# Reshaping a minibinder's interface with a nematode IF5A protein

The binder covered a patch of β-strands and neighboring loops on the translation elongation factor IF5A C-terminal domain-containing protein from Tylenchina. Leucine, methionine and cysteine side chains lay there among polar groups and acidic residues. The 85-residue minibinder met this surface mainly with its second and third helices.

Target sequence: MDVPVVKRKEYQLLSINDDSYVSLMDLDTCETKDDLKLPEGQLGDEIKQAFEKDESSISLAVVAACGEEAILGWKTMTK

Starting binder sequence: SSNMRAYRLKRRLIRRFRRVIRRQSNPRAIKFFRGLIRVLRAIIRPRQLRLLFRNIRRVLIRFYEIVRDDPSAGRAVLEALAVLN

The two are predicted to dock like this:
């Protein structure tokens, strides 16, 4: 395989579970995804603060490449 | 207490979603409500449940826009929204 495929997809954050796993919803299919943990460090802290503030819906940017997935960003969603 | 109200609402939502699923033939709607049941069952703490209820309301409204051309799925979403009022 000459060039790895990088896929980026946004999911709505539904909940942050006690074990730091997050429950997400695919914005296009409305299927749930629950196999990722909240990132450690500043990014995870920002996501948690924004989610618990609960002023707007939160989307997470999930990047998949080389058999791995990671939450790499977040933003507020427009209504 | 507000904690007991959160647990009661969780149970009501799961029951309503199961009832809605039994009446659905739209596979997208079935998958949607099954996913919400799974998310609800994973949350134990009342504060996290209350945040989840608000997010469930938001995704129900979005899902309604996706399925509005299917009257049966549309009614199921409206039934689910009624529980959250």
């Amino acid at each position: 395989m000459d060039v790895p495929v990088v896929k980026r997809k946004e999911y709505q954050l539904l909940s942050i579970n006690d074990d730091s796993y997050v429950s997400l919803m695919d914005l296009d299919t409305c299927e749930t995804k629950d196999d990722l943990k909240l990132p450690e460090g500043q990014l995870g802290d920002e996501i948690k603060q924004a989610f618990e503030k609960d002023e707007s819906s939160i989307s997470l940017a999930v990047v998949a490449a080389c058999g791995e997935e990671a939450i790499l960003g977040w933003k507020t969603m427009t209504k | 207490s507000s904690n007991m109200r959160a647990y009661r609402l969780k149970r009501r939502l799961i029951r309503r979603f199961r009832r809605v699923i039994r009446r659905q033939s739209n596979p997208r709607a079935i998958k949607f409500f099954r996913g919400l049941i799974r998310v609800l069952r994973a949350i134990i703490r009342p504060r996290q449940l209350r945040l989840l209820f608000r997010n469930i309301r938001r995704v129900l409204i979005r899902f309604y826009e996706i399925v509005r051309d299917d009257p049966s799925a549309g009614r199921a979403v409206l039934e689910a929204l009624a529980v959250l009022n």

All structures and outcomes here were predicted by a model, and no binding was measured. Each mutant carried one or more swaps in the best design so far, the incumbent, and was compared with it.

## 1. F63L

Binder Phe63, in helix 3, rested against target Cys30. The mutant probably came out behind in the prediction, and the starting design stayed. Leu63 only grazed Cys30, and binder Val59 shifted from target Met25 to Leu14. The smaller leucine may have been unable to cover the surface that the ring had reached.

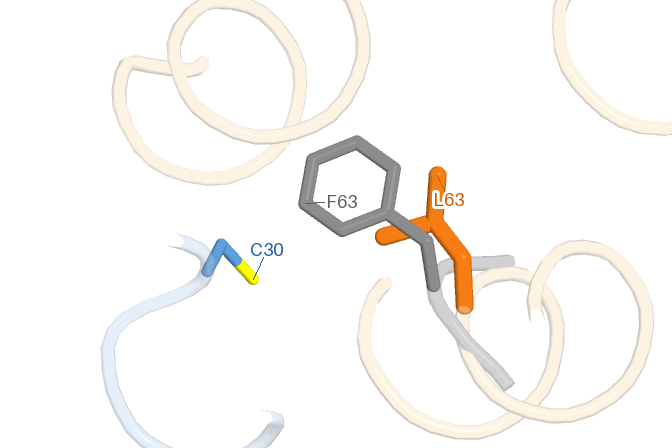
F63L beside target Cys30, with the old side chain in gray, the new one in orange and the target in blue. The close-ups each come from a single predicted structure, whose polar contacts are dashed; a bond that most other predictions lack is treated as absent in the text.

## 2. R54E/R62M

In helix 3, binder Arg54 formed a salt bridge with target Asp54, while binder Arg62 lay against target Leu27. The prediction put this pair about level with the incumbent, so it was not kept. Glu54 had no stable partner, Met62 touched target Met25 and Leu27, and binder Asn55 gained a hydrogen bond to target Gln12. These gains may have offset the lost salt bridge.

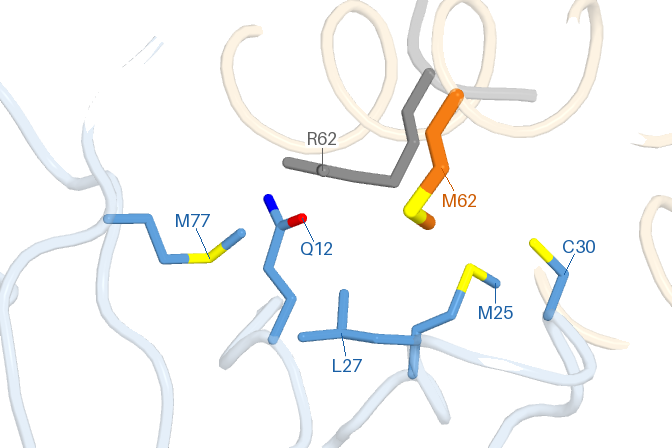
R62M among target Gln12, Met25, Leu27, Cys30 and Met77.

## 3. L52R/V59E

Binder Leu52 and Val59, both in helix 3, sat against target Leu14 and Met25, respectively. This mutant came out far behind in the prediction and could not be placed reliably on the target. Burying charges against nonpolar side chains costs them their favorable contact with water, a plausible explanation, although either swap could have been responsible.

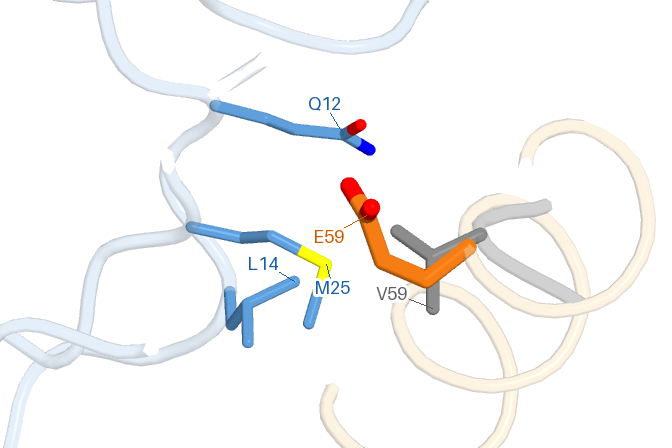
V59E overlaid on the incumbent's pose, near target Gln12, Leu14 and Met25.

## 4. V39W/I43N

Binder Val39, in helix 2, touched target Ser23 and Thr32, and Ile43, in the following loop, touched target Ser15 and Asn17. The prediction left the mutant far behind, with no dependable docking arrangement. Tryptophan may have been too large to lie against the strands, or asparagine may have given up useful packing.

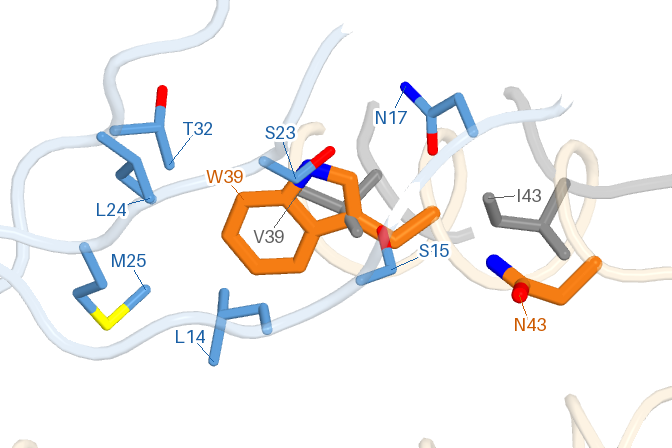
V39W/I43N with target residues including Ser15, Asn17, Ser23 and Thr32.

## 5. F32Y

From helix 2, binder Phe32 pressed against target Met25 and Cys30. Tyrosine came out far behind in the prediction, and the binder's placement became uncertain. The swap added just a hydroxyl, which suggested that this sulfur-containing patch lacked either room or a good hydrogen-bond partner for it.

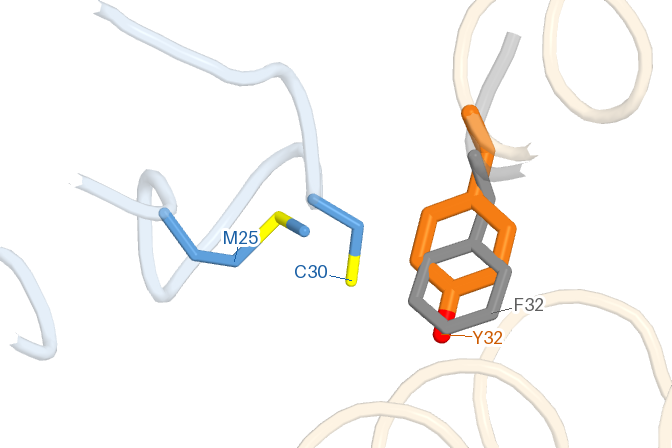
F32Y next to target Met25 and Cys30.

## 6. Q48F

Binder Gln48, early in helix 3, only brushed target Ile16, Phe51 and Glu52. In the prediction, the mutant fell far behind the incumbent. No convincing complex emerged to explain why, though a rigid ring unable to form glutamine's hydrogen bonds may have fitted this partly polar edge poorly.

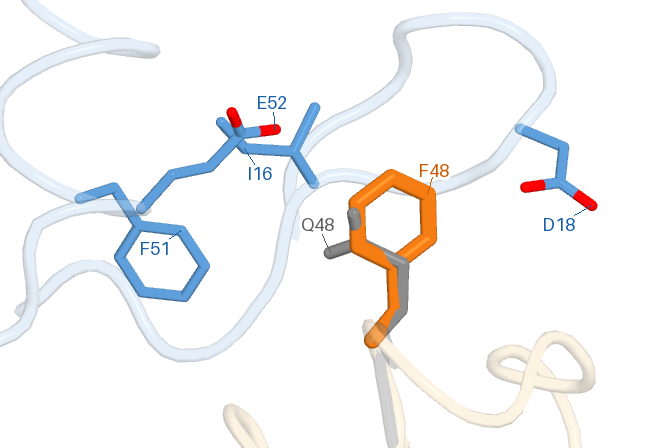
Q48F superimposed on the incumbent's pose, with target Ile16, Asp18, Phe51 and Glu52.

## 7. I43F/F63L

The binder's loop residue Ile43 lay on target Ser15 and Asn17, and its Phe63 on target Cys30. Together the swaps came out far behind in the prediction, without a trustworthy placement. F63L alone had been milder, so the bulky ring at position 43 probably added to the damage.

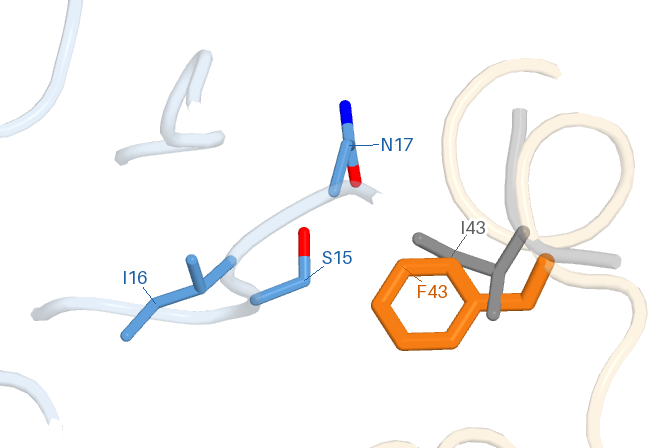
I43F beside target Ser15, Ile16 and Asn17.

## 8. R58L

Binder Arg58, in helix 3, made a salt bridge with target Asp54. The mutant came out ahead in the prediction and became the incumbent. Leu58 gave up the bridge and only skimmed target Gln12 and Ser57, so the contacts did not explain the gain. Exposed salt bridges often contribute little, and this one may have been cheap to lose.

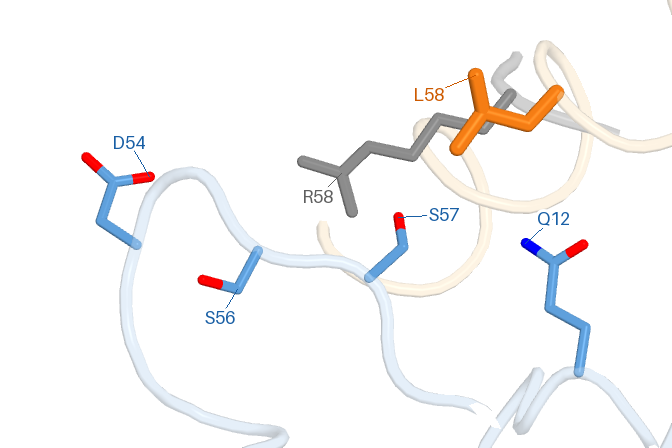
R58L with target Gln12, Asp54, Ser56 and Ser57.

## 9. N55E

In the new incumbent, Asn55 of binder helix 3 hydrogen-bonded to target Gln12 and leaned on Leu14. Glutamate moved the design ahead in the prediction and was carried forward. It kept those contacts, added a hydrogen bond to target Ser57 and touched target Phe51, whose backbone also gained a hydrogen bond from binder Arg54. The longer side chain probably helped it accept hydrogen bonds from both strand and loop.

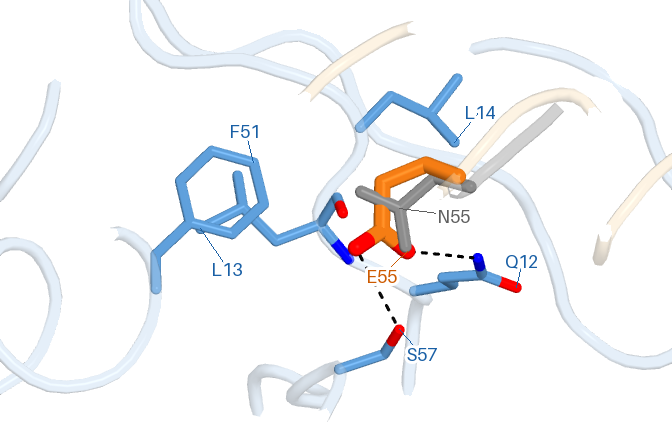
N55E amid target Gln12, Leu14, Phe51 and Ser57.

## 10. E55K

Binder Glu55 linked target Gln12 and Ser57 while lying against Leu14 and Phe51. Reversing its charge put the mutant behind in the prediction, and glutamate stayed. Lys55 preserved the packing and bonded to the backbone of target Ser56, but the Gln12 and Ser57 bonds vanished. Lysine's charged tip can only donate hydrogen bonds, and this site seemed to prefer an acceptor.

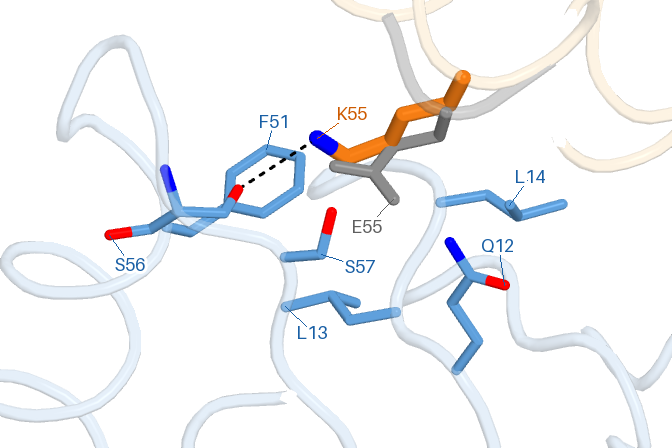
E55K near target Gln12, Leu14, Phe51, Ser56 and Ser57.

## 11. L51R/I66L

Toward opposite ends of helix 3, binder Leu51 contacted target Phe51 and Glu52, and binder Ile66 contacted target Cys30. This pair came out ahead in the prediction and took over as incumbent.

Arg51 still lay against target Phe51, but also hydrogen-bonded to the backbones of Phe51 and Ser56 and formed a salt bridge with Asp54. Leu66 touched target Thr29 as well as Cys30. Arginine plausibly suited the backbone oxygens and negative charge where the target's helix gave way to a loop, though this mutant alone could not separate the swaps.

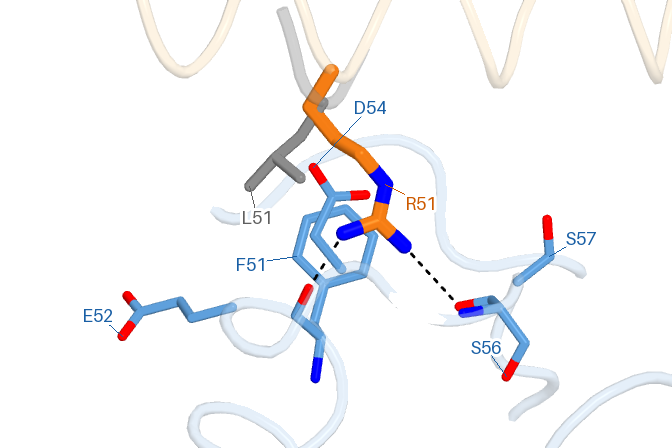
L51R with target Phe51, Glu52, Asp54, Ser56 and Ser57.

## 12. V20L

Binder Val20, in helix 1, had no lasting contact with the target. The mutant finished about even in the prediction and was set aside. Leu20 made no steady contact either, as might be expected of a modest change away from the interface.

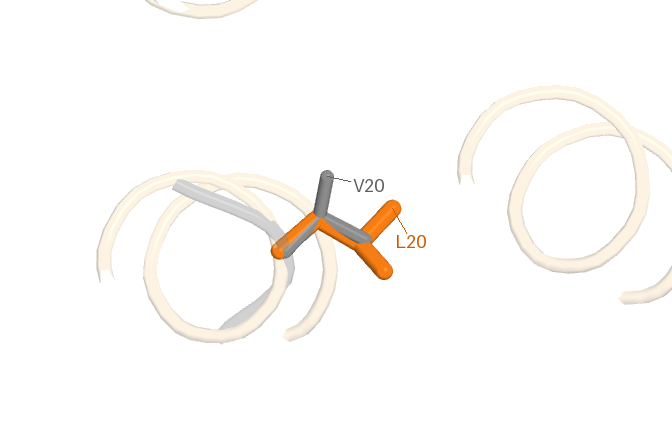
V20L, with no target residue close enough to draw.

## 13. R68K

Binder Arg68 sat in the loop after helix 3, without a regular target partner. The prediction was essentially unchanged, and arginine remained. Lys68 also stayed free of the target, so exchanging one positive side chain for another presumably altered little.

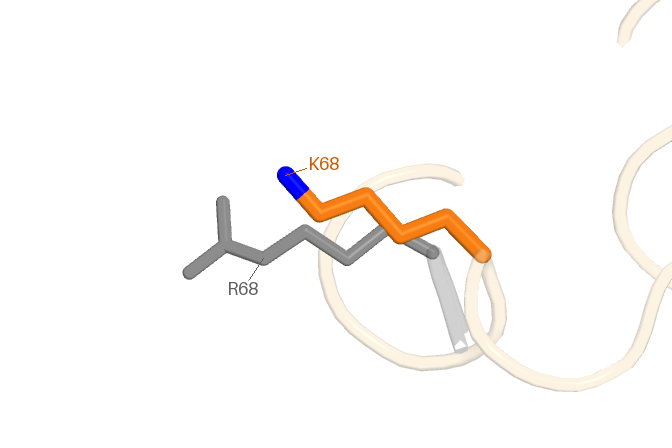
R68K, too far from the target for any of its residues to appear.

## 14. R51L/E55K

Binder Arg51 engaged target Phe51, Asp54 and Ser56, while binder Glu55 engaged target Gln12, Leu14 and Ser57. Replacing both sent the mutant far behind in the prediction. Leu51 touched the target's own Glu55, and binder Lys55 bonded to that residue's backbone while resting on target Leu14 and Phe51. The setback exceeded that of E55K earlier, consistent with both sets of polar contacts mattering.

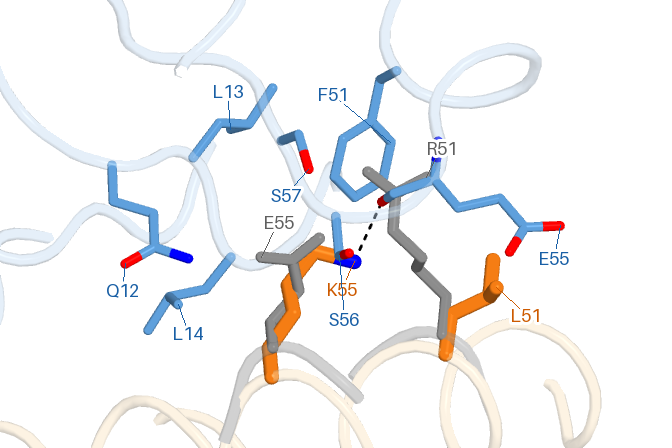
R51L/E55K with target residues including Gln12, Leu14, Phe51, Glu55 and Ser57.

## 15. Q48K

By now, binder Gln48 hydrogen-bonded to the backbone of target Ile16. Lysine came out about level in the prediction and was not adopted. It retained that bond and added a salt bridge to target Asp18, perhaps one too exposed to water to make a difference.

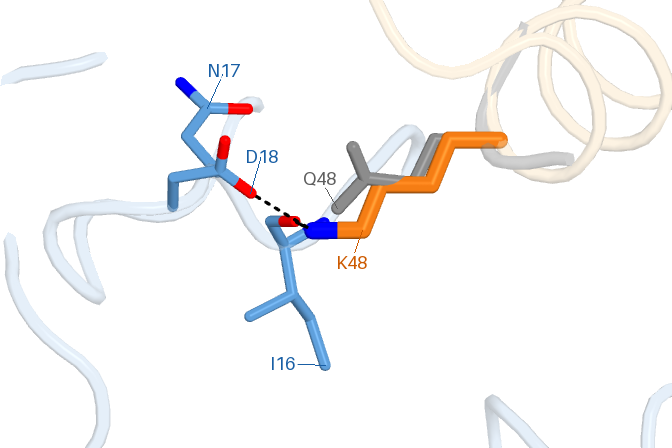
Q48K alongside target Ile16, Asn17 and Asp18.

## 16. R62W

Binder Arg62 stretched across target Leu27 and Cys30. With tryptophan there, the design landed far behind in the prediction and had no reliable position on the target. Methionine had been tolerated alongside R54E, so the broad, rigid ring was a likelier problem than the missing charge.

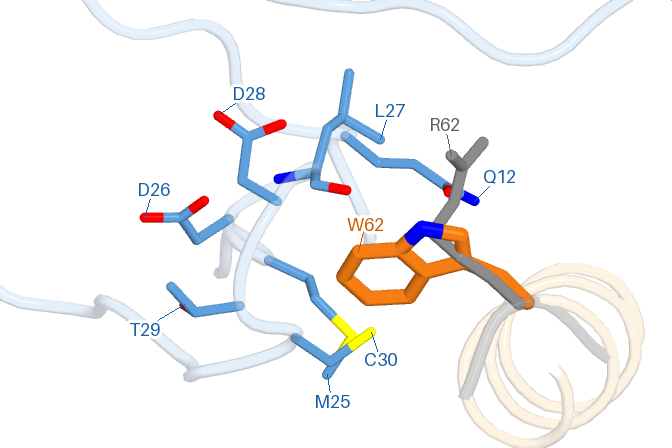
R62W laid onto the incumbent's pose, near target residues including Met25, Leu27 and Cys30.

## 17. R47K/Q48R

At the start of helix 3, binder Arg47 had no persistent target contact, and its neighbor Gln48 bonded to the backbone of target Ile16. The prediction showed a near tie, leaving the incumbent in place. Lys47 remained unengaged, while Arg48 kept the backbone bond and paired with target Glu52. Again, an added salt bridge at this edge appeared to offer little.

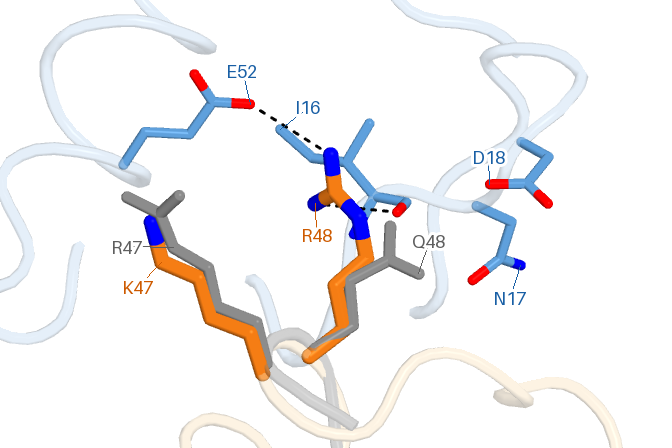
R47K/Q48R with target Ile16, Asn17, Asp18 and Glu52.

## 18. I44R/V59A

Binder Ile44, in the loop before helix 3, lacked a steady target partner, whereas binder Val59 touched target Met25. The mutant came out ahead in the prediction, and both swaps were kept.

Arg44 found no partner either, and Ala59 still touched Met25. Binder Glu55 gained a backbone hydrogen bond with target Gln12 and packing against Phe51 and Ser57, while binder Phe32 lost touch with target Met25. Alanine may have let helix 3 settle closer, or arginine may have suited an exposed loop, but neither swap was tested alone.

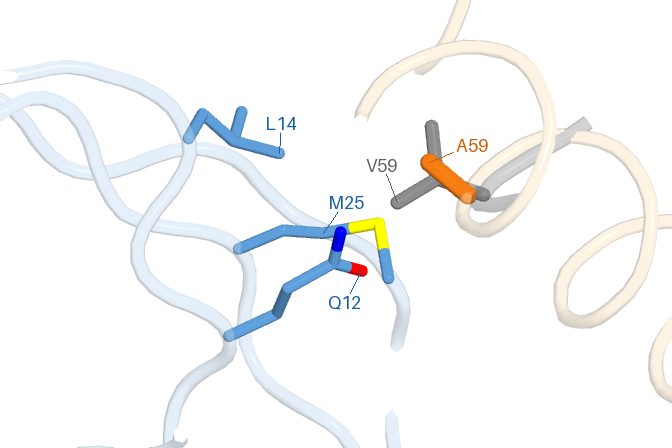
V59A facing target Gln12, Leu14 and Met25.

## 19. L66I

Binder Leu66 rested on target Thr29 and Cys30. Restoring isoleucine left the design about level in the prediction, so leucine stayed. Ile66 reached the same residues, which suggested that L51R had supplied most of the earlier gain from L51R/I66L.

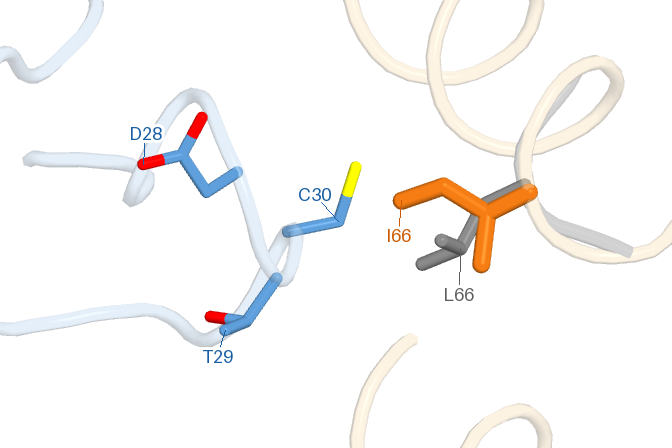
L66I beside target Asp28, Thr29 and Cys30.

## The resulting design

The best design was mutant 18, carrying I44R/L51R/N55E/R58L/V59A/I66L. It came out far ahead of the starting binder in the prediction, with a confidently modelled interface.

Final binder sequence: SSNMRAYRLKRRLIRRFRRVIRRQSNPRAIKFFRGLIRVLRAIRRPRQLRRLFREIRLALIRFYELVRDDPSAGRAVLEALAVLN

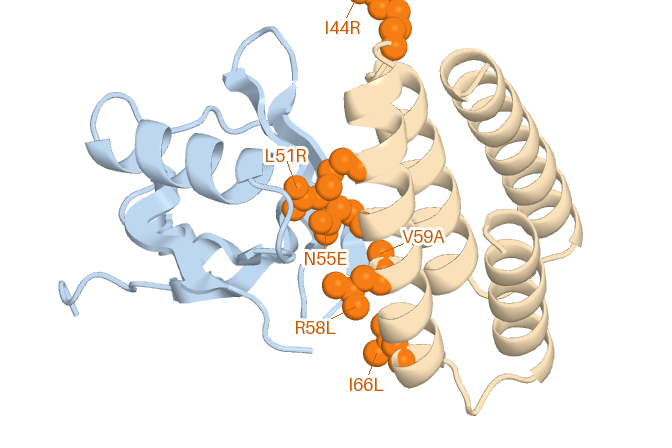
The whole final complex, with the target in pale blue, the binder in pale orange and the side chains changed from the start as orange spheres.

## What this target wants from a binder

The predictions favored closely fitted, nonpolar packing over target Leu14, Met25 and Cys30. In the final binder, this came largely from Phe32, Val39, Leu52, Ala59 and Phe63, with leucine or isoleucine serving at position 66. Binder Ile43 extended the packing to target Ser15, and a long, flexible side chain at position 62 covered target Leu27.

Beside that patch, the predictions favored specific polar groups: glutamate at binder position 55 to hydrogen-bond with target Gln12 and Ser57, and arginine at 51 to reach target Asp54 and the nearby backbone. Leucine was preferred to arginine at 58, while glutamine, lysine and arginine all served at 48. Binder Lys31, Arg38 and Arg45 contacted target Glu31, Thr32 and Asp18, respectively, but their importance went untested.

The predictions argued against tyrosine at binder position 32, phenylalanine at 48, lysine at 55, tryptophan at 62 and probably leucine at 63. Charges at 52 and 59, large rings at 39 or 43, and asparagine at 43 also looked risky, although that evidence came only from paired swaps. Extra salt bridges from position 48 brought no clear predicted gain, so matching the target's charge seemed to help only where shape and hydrogen bonding also fitted.